A tryptophan just ahead of the active-site cysteines is the most distinctive residue of the site studied here, on thioredoxin from Callosobruchus maculatus. The binder was a 92-residue minibinder.

Target sequence: MVTPVKGKEELESHLRSAGKKLVVVEFYASWCHTCQKMGQKFEEVKNEFPDVIFLKVDVDENVELSQEYEITNMPTYILFKRNEVVGSFTGNKVETLSKLITQKLLGQN

Starting binder sequence: MRYIRYLKEERDGEYKVYDPDGLEIRVRPVKERKDGKRRRRRYNVLIELPNADYSEEEKREIRESIKRQVQEAFLREFGEVVEVNVFISVPD

Structure prediction before any mutation:
């Protein structure tokens, strides 16, 4: 099950603890229809990539985080490596997310 | 262009936006911590657009227009100055 994050301090703790592993963060709202559909697929993606850390952020509970990362579309996925943003994706095509994850794993950036 | 005629409170503090063109716009309060200070209530607004191609500029203009209209509607309907965060979702 994808780990929910509550607040900026908890997100930063996860990023620090990840070491060199890729971290994928989903920004979502529980009442967003597209987010509900993608959320189910996001759990399947997690199982496909066991060495990747998957987190989720509810924008209704984390306004400051959504503002910091300038989230304007639902859902949005931010990818981190070594505590830095290395990519982002917004939309509803899970295959595109999986390809981006694979790209960032293979690129070692 | 007018997307918002009035706000109608639903369950759990959510507001439904009446839009004569049928655009789905929902408004929910942000979870606030109690700190004893008076400040404006904050709301998240979700715009579920039809399945179509929108440029980033078009989406930005829609968000800005809806933000203004929601703030104006709260002031008009309830005499309340609010802070609003607006999000767009486009199904495929």
């Amino acid at each position: 099950m994808v780990t929910p994050v509550k607040g900026k301090e908890e997100l930063e703790s996860h990023l620090r603890s990840a070491g060199k592993k890729l971290v994928v963060v989903e920004f979502y709202a529980s009442w967003c229809h597209t987010c509900q559909k993608m959320g189910q697929k996001f759990e399947e993606v997690k199982n496909e990539f066991p060495d990747v850390i998957f987190l989720k952020v509810d924008v209704d509970e984390n306004v400051e985080l959504s503002q910091e990362y300038e989230i304007t579309n639902m859902p949005t996925y931010i990818l981190f490596k070594r505590n830095e943003v290395v990519g982002s994706f917004t939309g509803n095509k899970v295959e595109t997310l999986s390809k981006l994850i694979t790209q960032k794993l293979l690129g070692q950036n | 262009m007018r997307y918002i005629r009035y706000l109608k409170e639903e369950r759990d503090g959510e507001y439904k936006v009446y839009d004569p063109d049928g655009l789905e716009i929902r408004v929910r309060p942000v979870k606030e911590r109690k700190d004893g200070k008076r400040r404006r209530r904050r709301y998240n607004v979700l715009i579920e657009l039809p399945n179509a191609d929108y440029s980033e500029e078009e989406k930005r203009e829609i968000r800005e227009s809806i933000k203004r209209q929601v703030q104006e509607a709260f002031l008009r309907e309830f005499g309340e100055v609010v802070e609003v965060n607006v999000f767009i979702s486009v199904p495929d």

All structures and outcomes were computed rather than measured, with the effect of each substitution inferred from the predicted interface.

In the starting complex, binder Arg26, Arg28 and Leu46 lay against that tryptophan, target Trp31. The binder's fifth strand paired through the backbone of Ile88 with target Thr72 and Met74, and binder Phe87 sat among target Val59, Ser66, Ile71, Thr72 and Met74. Each variant was made from, and compared with, the best design up to that point, termed the current lead.

What R28L and N44V did together was sharply reduce predicted binding. Asn44, on the binder's fourth strand, had hydrogen-bonded to target Asp60 and the backbone of Val59. Valine cannot make such bonds and rested on target Trp31 instead, while Leu28 kept the arginine's contact with that ring. Binder Arg26 also lost hold of Trp31, and binder Lys31 lost its backbone bond to target Asp60. The missing polar contacts offered a plausible cause, although neither substitution was tested alone.

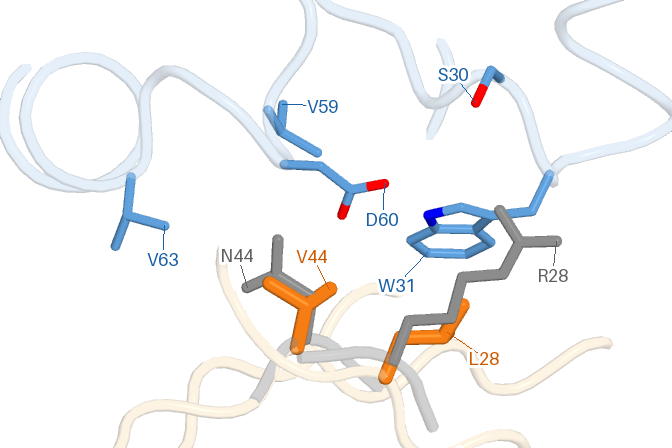
N44V and R28L are shown near target Trp31, Val59, Asp60 and Val63, with old side chains in gray, new ones in orange and target residues in blue. Throughout, dashed lines are the polar contacts of just the one model drawn; some don't hold up in repeat predictions, and the text doesn't count them.

Upon R26F and D92N, the complex was predicted to form less readily. On the binder's third strand, Phe26 still touched target Trp31 but could not reproduce the arginine's hydrogen bond to its backbone. The binder's terminal Asp92 had rested against target Asn92 and Lys93, whereas its replacement only grazed the former. Binder Ser89 also lost its bond to the backbone of target Met74. The decline could not be assigned to either substitution.

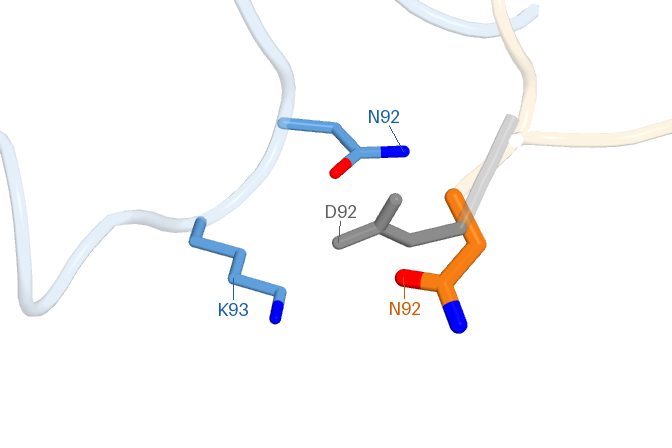
Binder substitution D92N is shown with target Asn92 and Lys93.

Carrying L46S and R63E, the binder was expected to attach far less firmly. Leu46, on its fourth strand, had covered target Trp31, Cys32 and Met74, and Arg63, on its helix, had leaned on target Thr72. The variant could not be placed reliably on the target, so its new contacts were unknown. A small, polar serine would probably cover that nonpolar patch poorly, but the charge reversal may also have contributed.

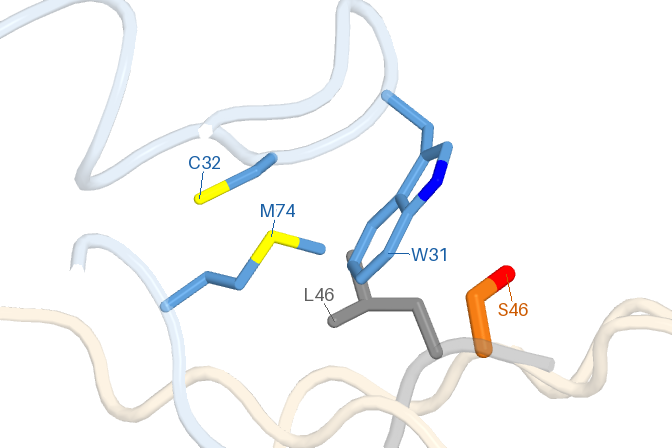
L46S is shown with target Trp31, Cys32 and Met74.

The variant with E48N and F87M was modelled as a worse binder than the current lead. Binder Glu48 had lain against target His33 and bonded to its backbone, while the shorter asparagine found no lasting partner. Binder Met87 retained target Val59, Thr72 and Met74 but gave up Ser66 and Ile71, suggesting that a flexible chain filled this hollow less fully than a ring. Either loss may have mattered, and a new salt bridge between binder Asp92 and target Lys37 did not make up the difference.

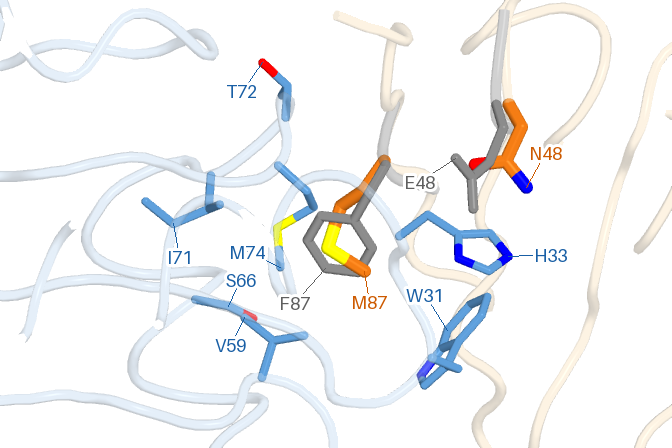
F87M and E48N are shown with target His33, Val59, Ser66, Ile71, Thr72 and Met74.

What V81E did, in essence, was leave predicted binding as it was. Neither valine nor glutamate at this binder loop position engaged the target consistently, so the added charge had no evident partner there. The starting design remained the current lead.

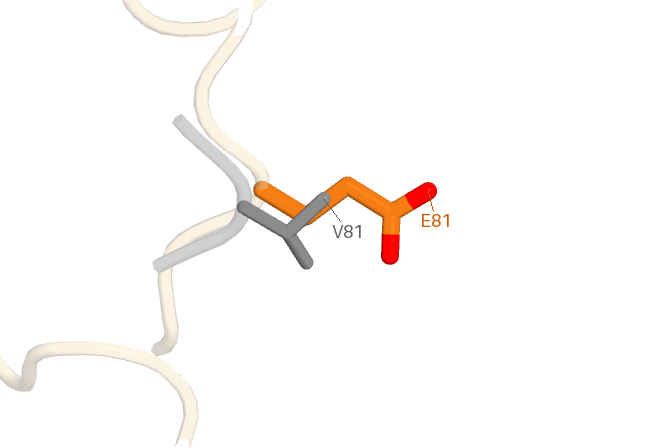
V81E is shown, with no target residue close enough to be drawn.

Upon V45I, the complex was predicted to form about as readily. Although it lay between Asn44 and Leu46 on the binder's fourth strand, this residue only brushed target Trp31, with or without the extra carbon. A backbone bond from binder Val90 moved from target Asn92 to Thr34, and binder Lys59 lost its bond to target Asn73, with no clear net effect.

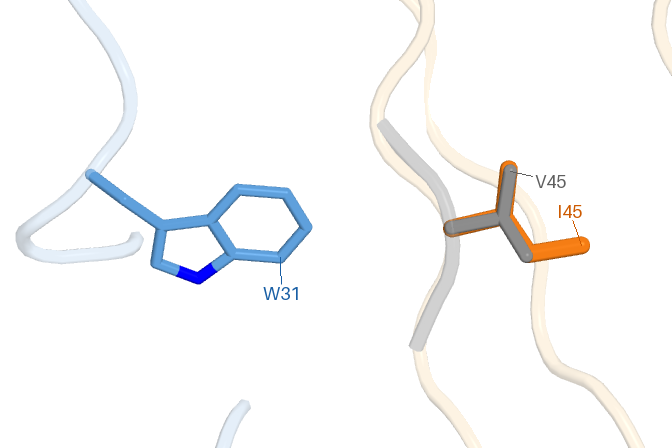
V45I is shown beside target Trp31.

Carrying R26E, the binder was expected to attach with about equal firmness. Glutamate still lay against target Trp31 but lacked the arginine's hydrogen bond to its backbone. This suggested that neither that bond nor a positive charge was essential at binder position 26. The substitution was not retained.

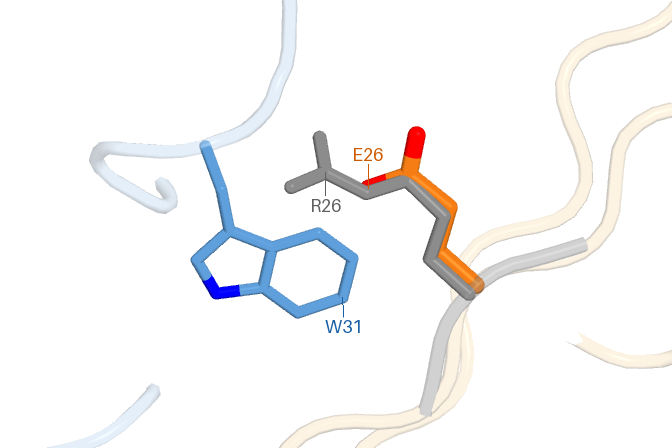
R26E is shown beside target Trp31.

The K59E variant was modelled as a better binder than the current lead and replaced it. From the binder's helix, both lysine and glutamate hydrogen-bonded to target Asn73, whose amide can act as either donor or acceptor. Elsewhere, binder Val90 traded its backbone bond to target Asn92 for one to Thr34, and binder Leu46 lost contact with target Met74. The same Val90 shift had accompanied V45I without benefit. Glutamate may have suited the local electrostatics better, but the contacts alone did not explain the gain.

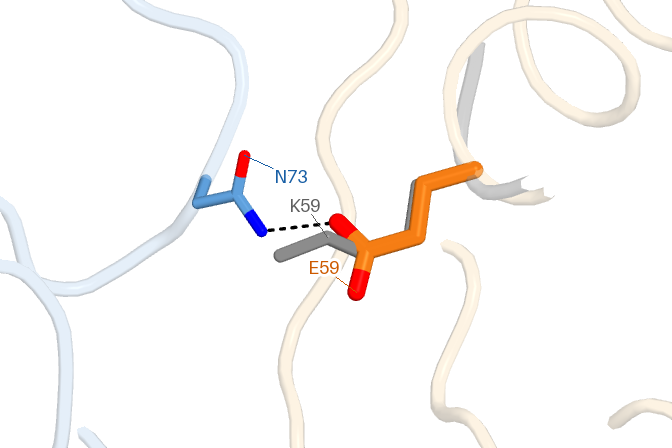
K59E is shown with target Asn73.

The joint effect of R26A and E83T was to reduce predicted binding. Binder Ala26 kept contact with target Trp31 without bonding to its backbone. In the current lead, Glu83 on the fifth strand hydrogen-bonded to target Gln67, and the shorter threonine made no sustained contact. Because R26E had shed the same Trp31 bond without penalty, position 83 was the likelier cause, although the small size of alanine could also have counted.

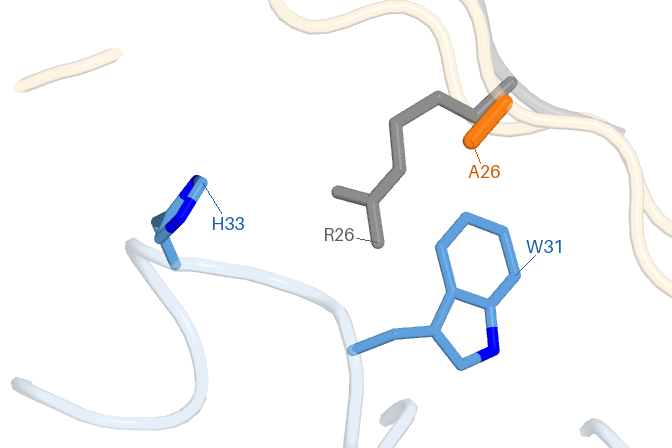
R26A is shown with target Trp31 and His33.

Upon F78Y, the complex was predicted to form about as readily as before. This binder helix position had no regular contact with the target as either residue, so the added hydroxyl apparently offered the interface nothing. Phenylalanine was kept.

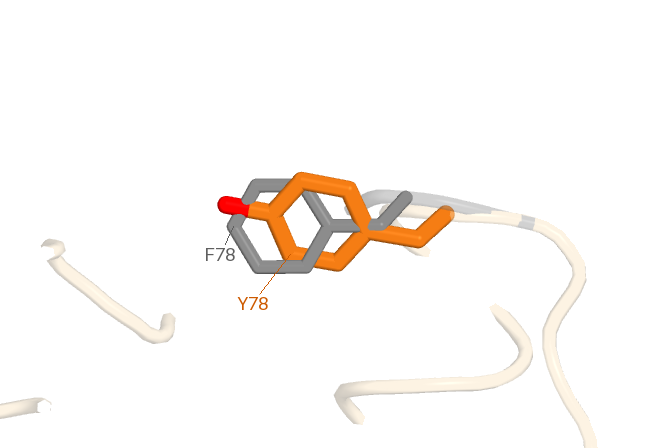
F78Y is shown, with no target residue near enough to appear.

Carrying I66V and S89E, the binder was expected to attach more firmly. Ser89, on its fifth strand, had hydrogen-bonded to target Thr34 and the backbone of Met74. Glutamate lay against target Cys32 and Thr34, kept a bond to Thr34, and reached the backbone of His33 and Thr34. These target residues begin a helix, where exposed backbone amides generally welcome a carboxylate. Binder Val90 also settled against target Thr34 and Met74 and paired with the Met74 backbone, while binder Glu48 lost its bond to target His33.

Position 66, on the binder's helix, had no lasting target contact before or after. Glu89 was therefore the more plausible source of the gain, although no variant isolated it. Both substitutions joined K59E in the current lead.

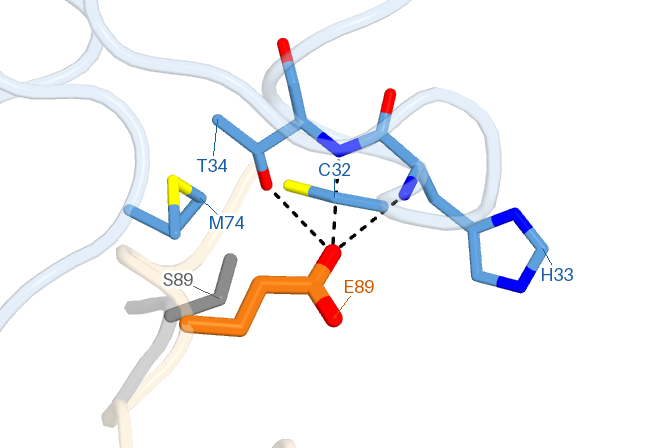
S89E is shown with target Cys32, His33, Thr34 and Met74.

The E61R variant was modelled as about as good a binder as the current lead. Like K59E, it reversed a charge on the binder's helix, but here neither side chain had a consistent partner on the target. It was not carried forward.

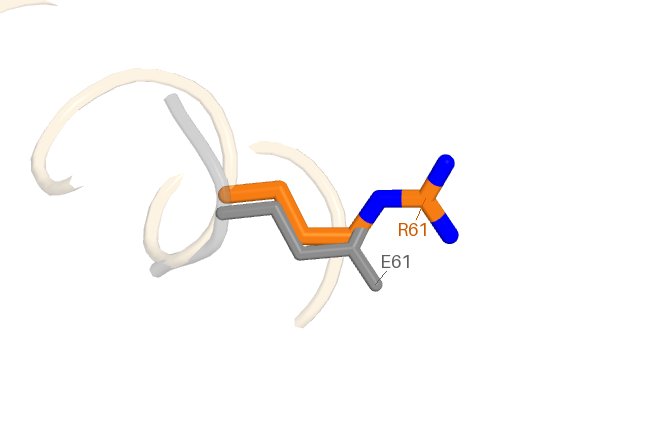
E61R is shown, with no target residue within drawing range.

What R5E and E61R did together was leave predicted binding essentially unchanged. Position 5, on the binder's first strand, stayed out of the interface, as did position 61. The opposing reversals also preserved the binder's net charge, and neither was adopted.

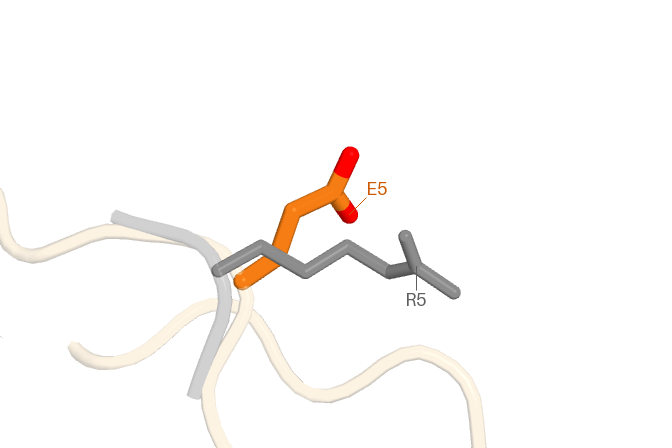
R5E is shown, with no target residue close enough to be drawn.

Upon V81E, now made in the lead bearing Glu59, Val66 and Glu89, the complex was predicted to form about as readily. The binder loop residue again made no persistent contact with the target, in agreement with its behavior in the starting design. Valine was kept.

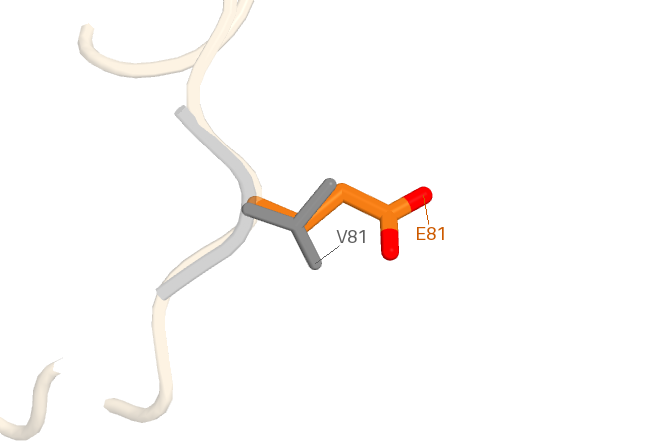
V81E is shown, with no target residue near enough to appear.

Carrying L23K, the binder was expected to attach less firmly. Neither residue at this binder loop position held a contact with the target, so the interface did not explain the result. One possibility was that leucine helped to support the binder's own fold just ahead of the third strand, a role for which a charged lysine would be poorly suited.

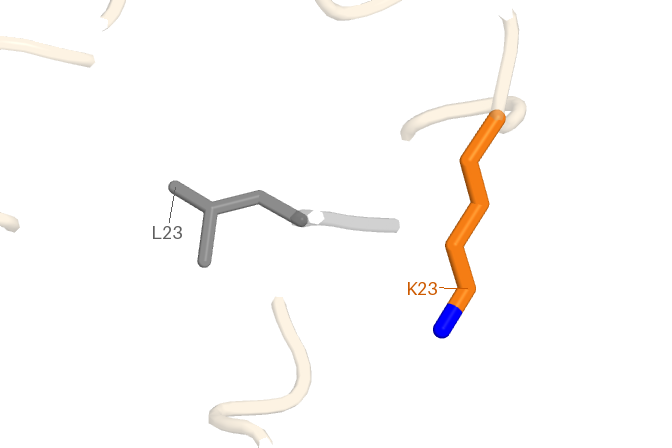
L23K is shown with the old binder laid onto the new pose and no target residue close enough to be drawn.

The variant with E83Q and F87M was modelled as a worse binder than the current lead. Although similar to glutamate in size, binder Gln83 did not maintain the hydrogen bond to target Gln67. Binder Met87 touched target Val59, Ile71, Thr72 and Met74 but again missed Ser66. Binder Leu46 regained target Met74, while binder Arg42 parted from target Val63. Both substituted positions had featured in earlier declines, which suggested a preference for glutamate and phenylalanine without separating their contributions.

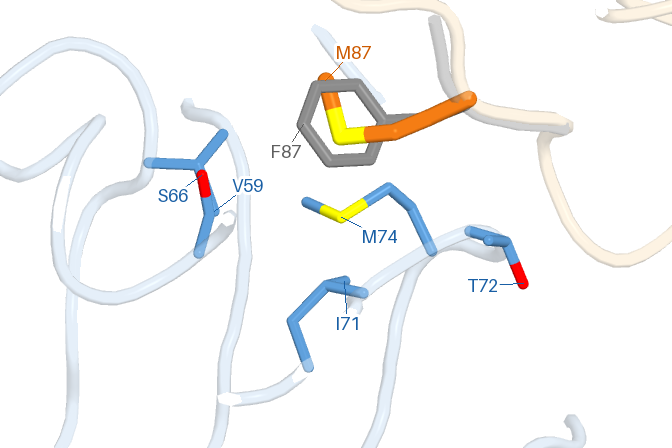
F87M is shown with target Val59, Ser66, Ile71, Thr72 and Met74.

The joint effect of R28E and E83A was to reduce predicted binding greatly. Binder Glu28 still lay against target Trp31, but binder Ala83 could not bond to target Gln67. Binder Arg26 came away from Trp31, and binder Lys31 lost its contact and salt bridge with target Glu61. A new bond from binder Glu32 to the backbone of target Val63 did not compensate. Both variants that replaced Arg28 had disturbed Arg26 and Lys31, so this arginine may have helped to position that stretch of the binder, although each carried a second substitution.

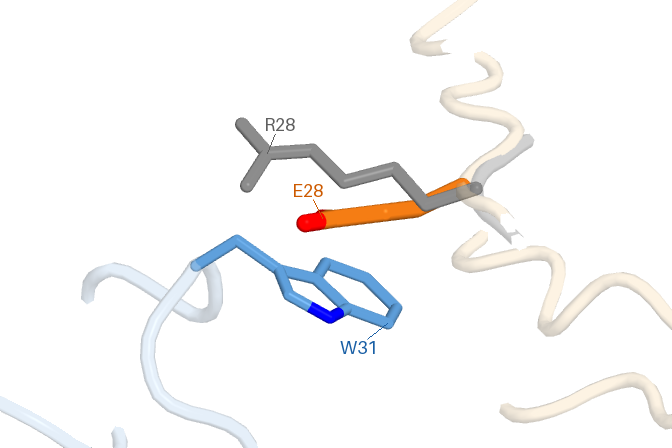
R28E is shown beside target Trp31.

Upon D19N, the complex was predicted to form about as readily. The substitution removed a negative charge from a binder loop with little change in shape, and neither residue engaged the target in a sustained way. The current lead was kept.

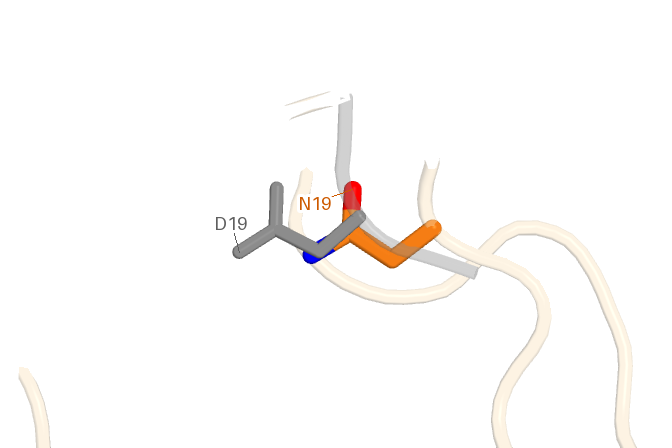
D19N is shown, with no target residue within drawing range.

The best design overall carried K59E, I66V and S89E. It was predicted to bind better than the starting design, and its interface was modelled with confidence.

Final binder sequence: MRYIRYLKEERDGEYKVYDPDGLEIRVRPVKERKDGKRRRRRYNVLIELPNADYSEEEEREIRESVKRQVQEAFLREFGEVVEVNVFIEVPD

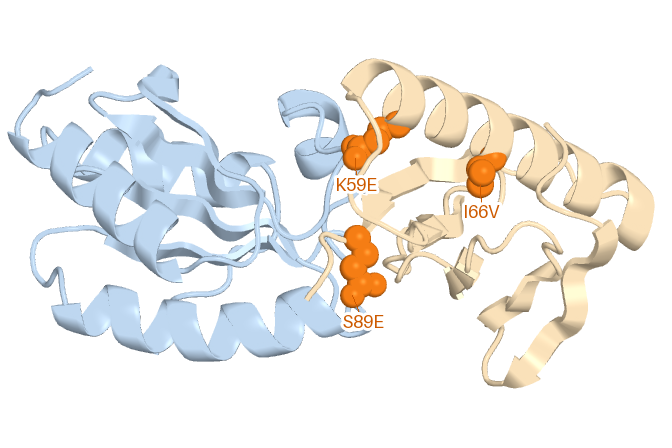
The whole final complex is shown with the target in pale blue, the binder in pale orange and the side chains introduced by K59E, I66V and S89E as orange spheres.

Taken together, the predictions favored a binder whose backbone paired with target Thr72 and Met74, here through Ile88 and Val90, with nonpolar side chains close by. These were an aromatic ring at binder position 87, reaching from target Val59 to Ser66 and Met74, and a leucine at position 46, against target Trp31 and Cys32. Around this core, the favored design retained Arg28 on target Trp31, Asn44 bonded to target Val59 and Asp60, and Glu83 bonded to target Gln67. The predicted gains came with glutamate at binder position 59, facing target Asn73, and, alongside I66V, at position 89, facing the start of the target helix at His33 and Thr34. Of these side-chain preferences, only that for Glu59 rested on a single substitution.

The predictions most disfavored variants that replaced binder Arg28, together with Asn44 or Glu83, or Leu46 together with Arg63. They also argued against variants bearing Met87 or otherwise lacking Glu83, against R26F combined with D92N, and against lysine at position 23. Binder position 26 tolerated glutamate, and the substitutions tried at positions 5, 19, 45, 61, 78 and 81, at or beyond the edge of the interface, left predicted binding about the same.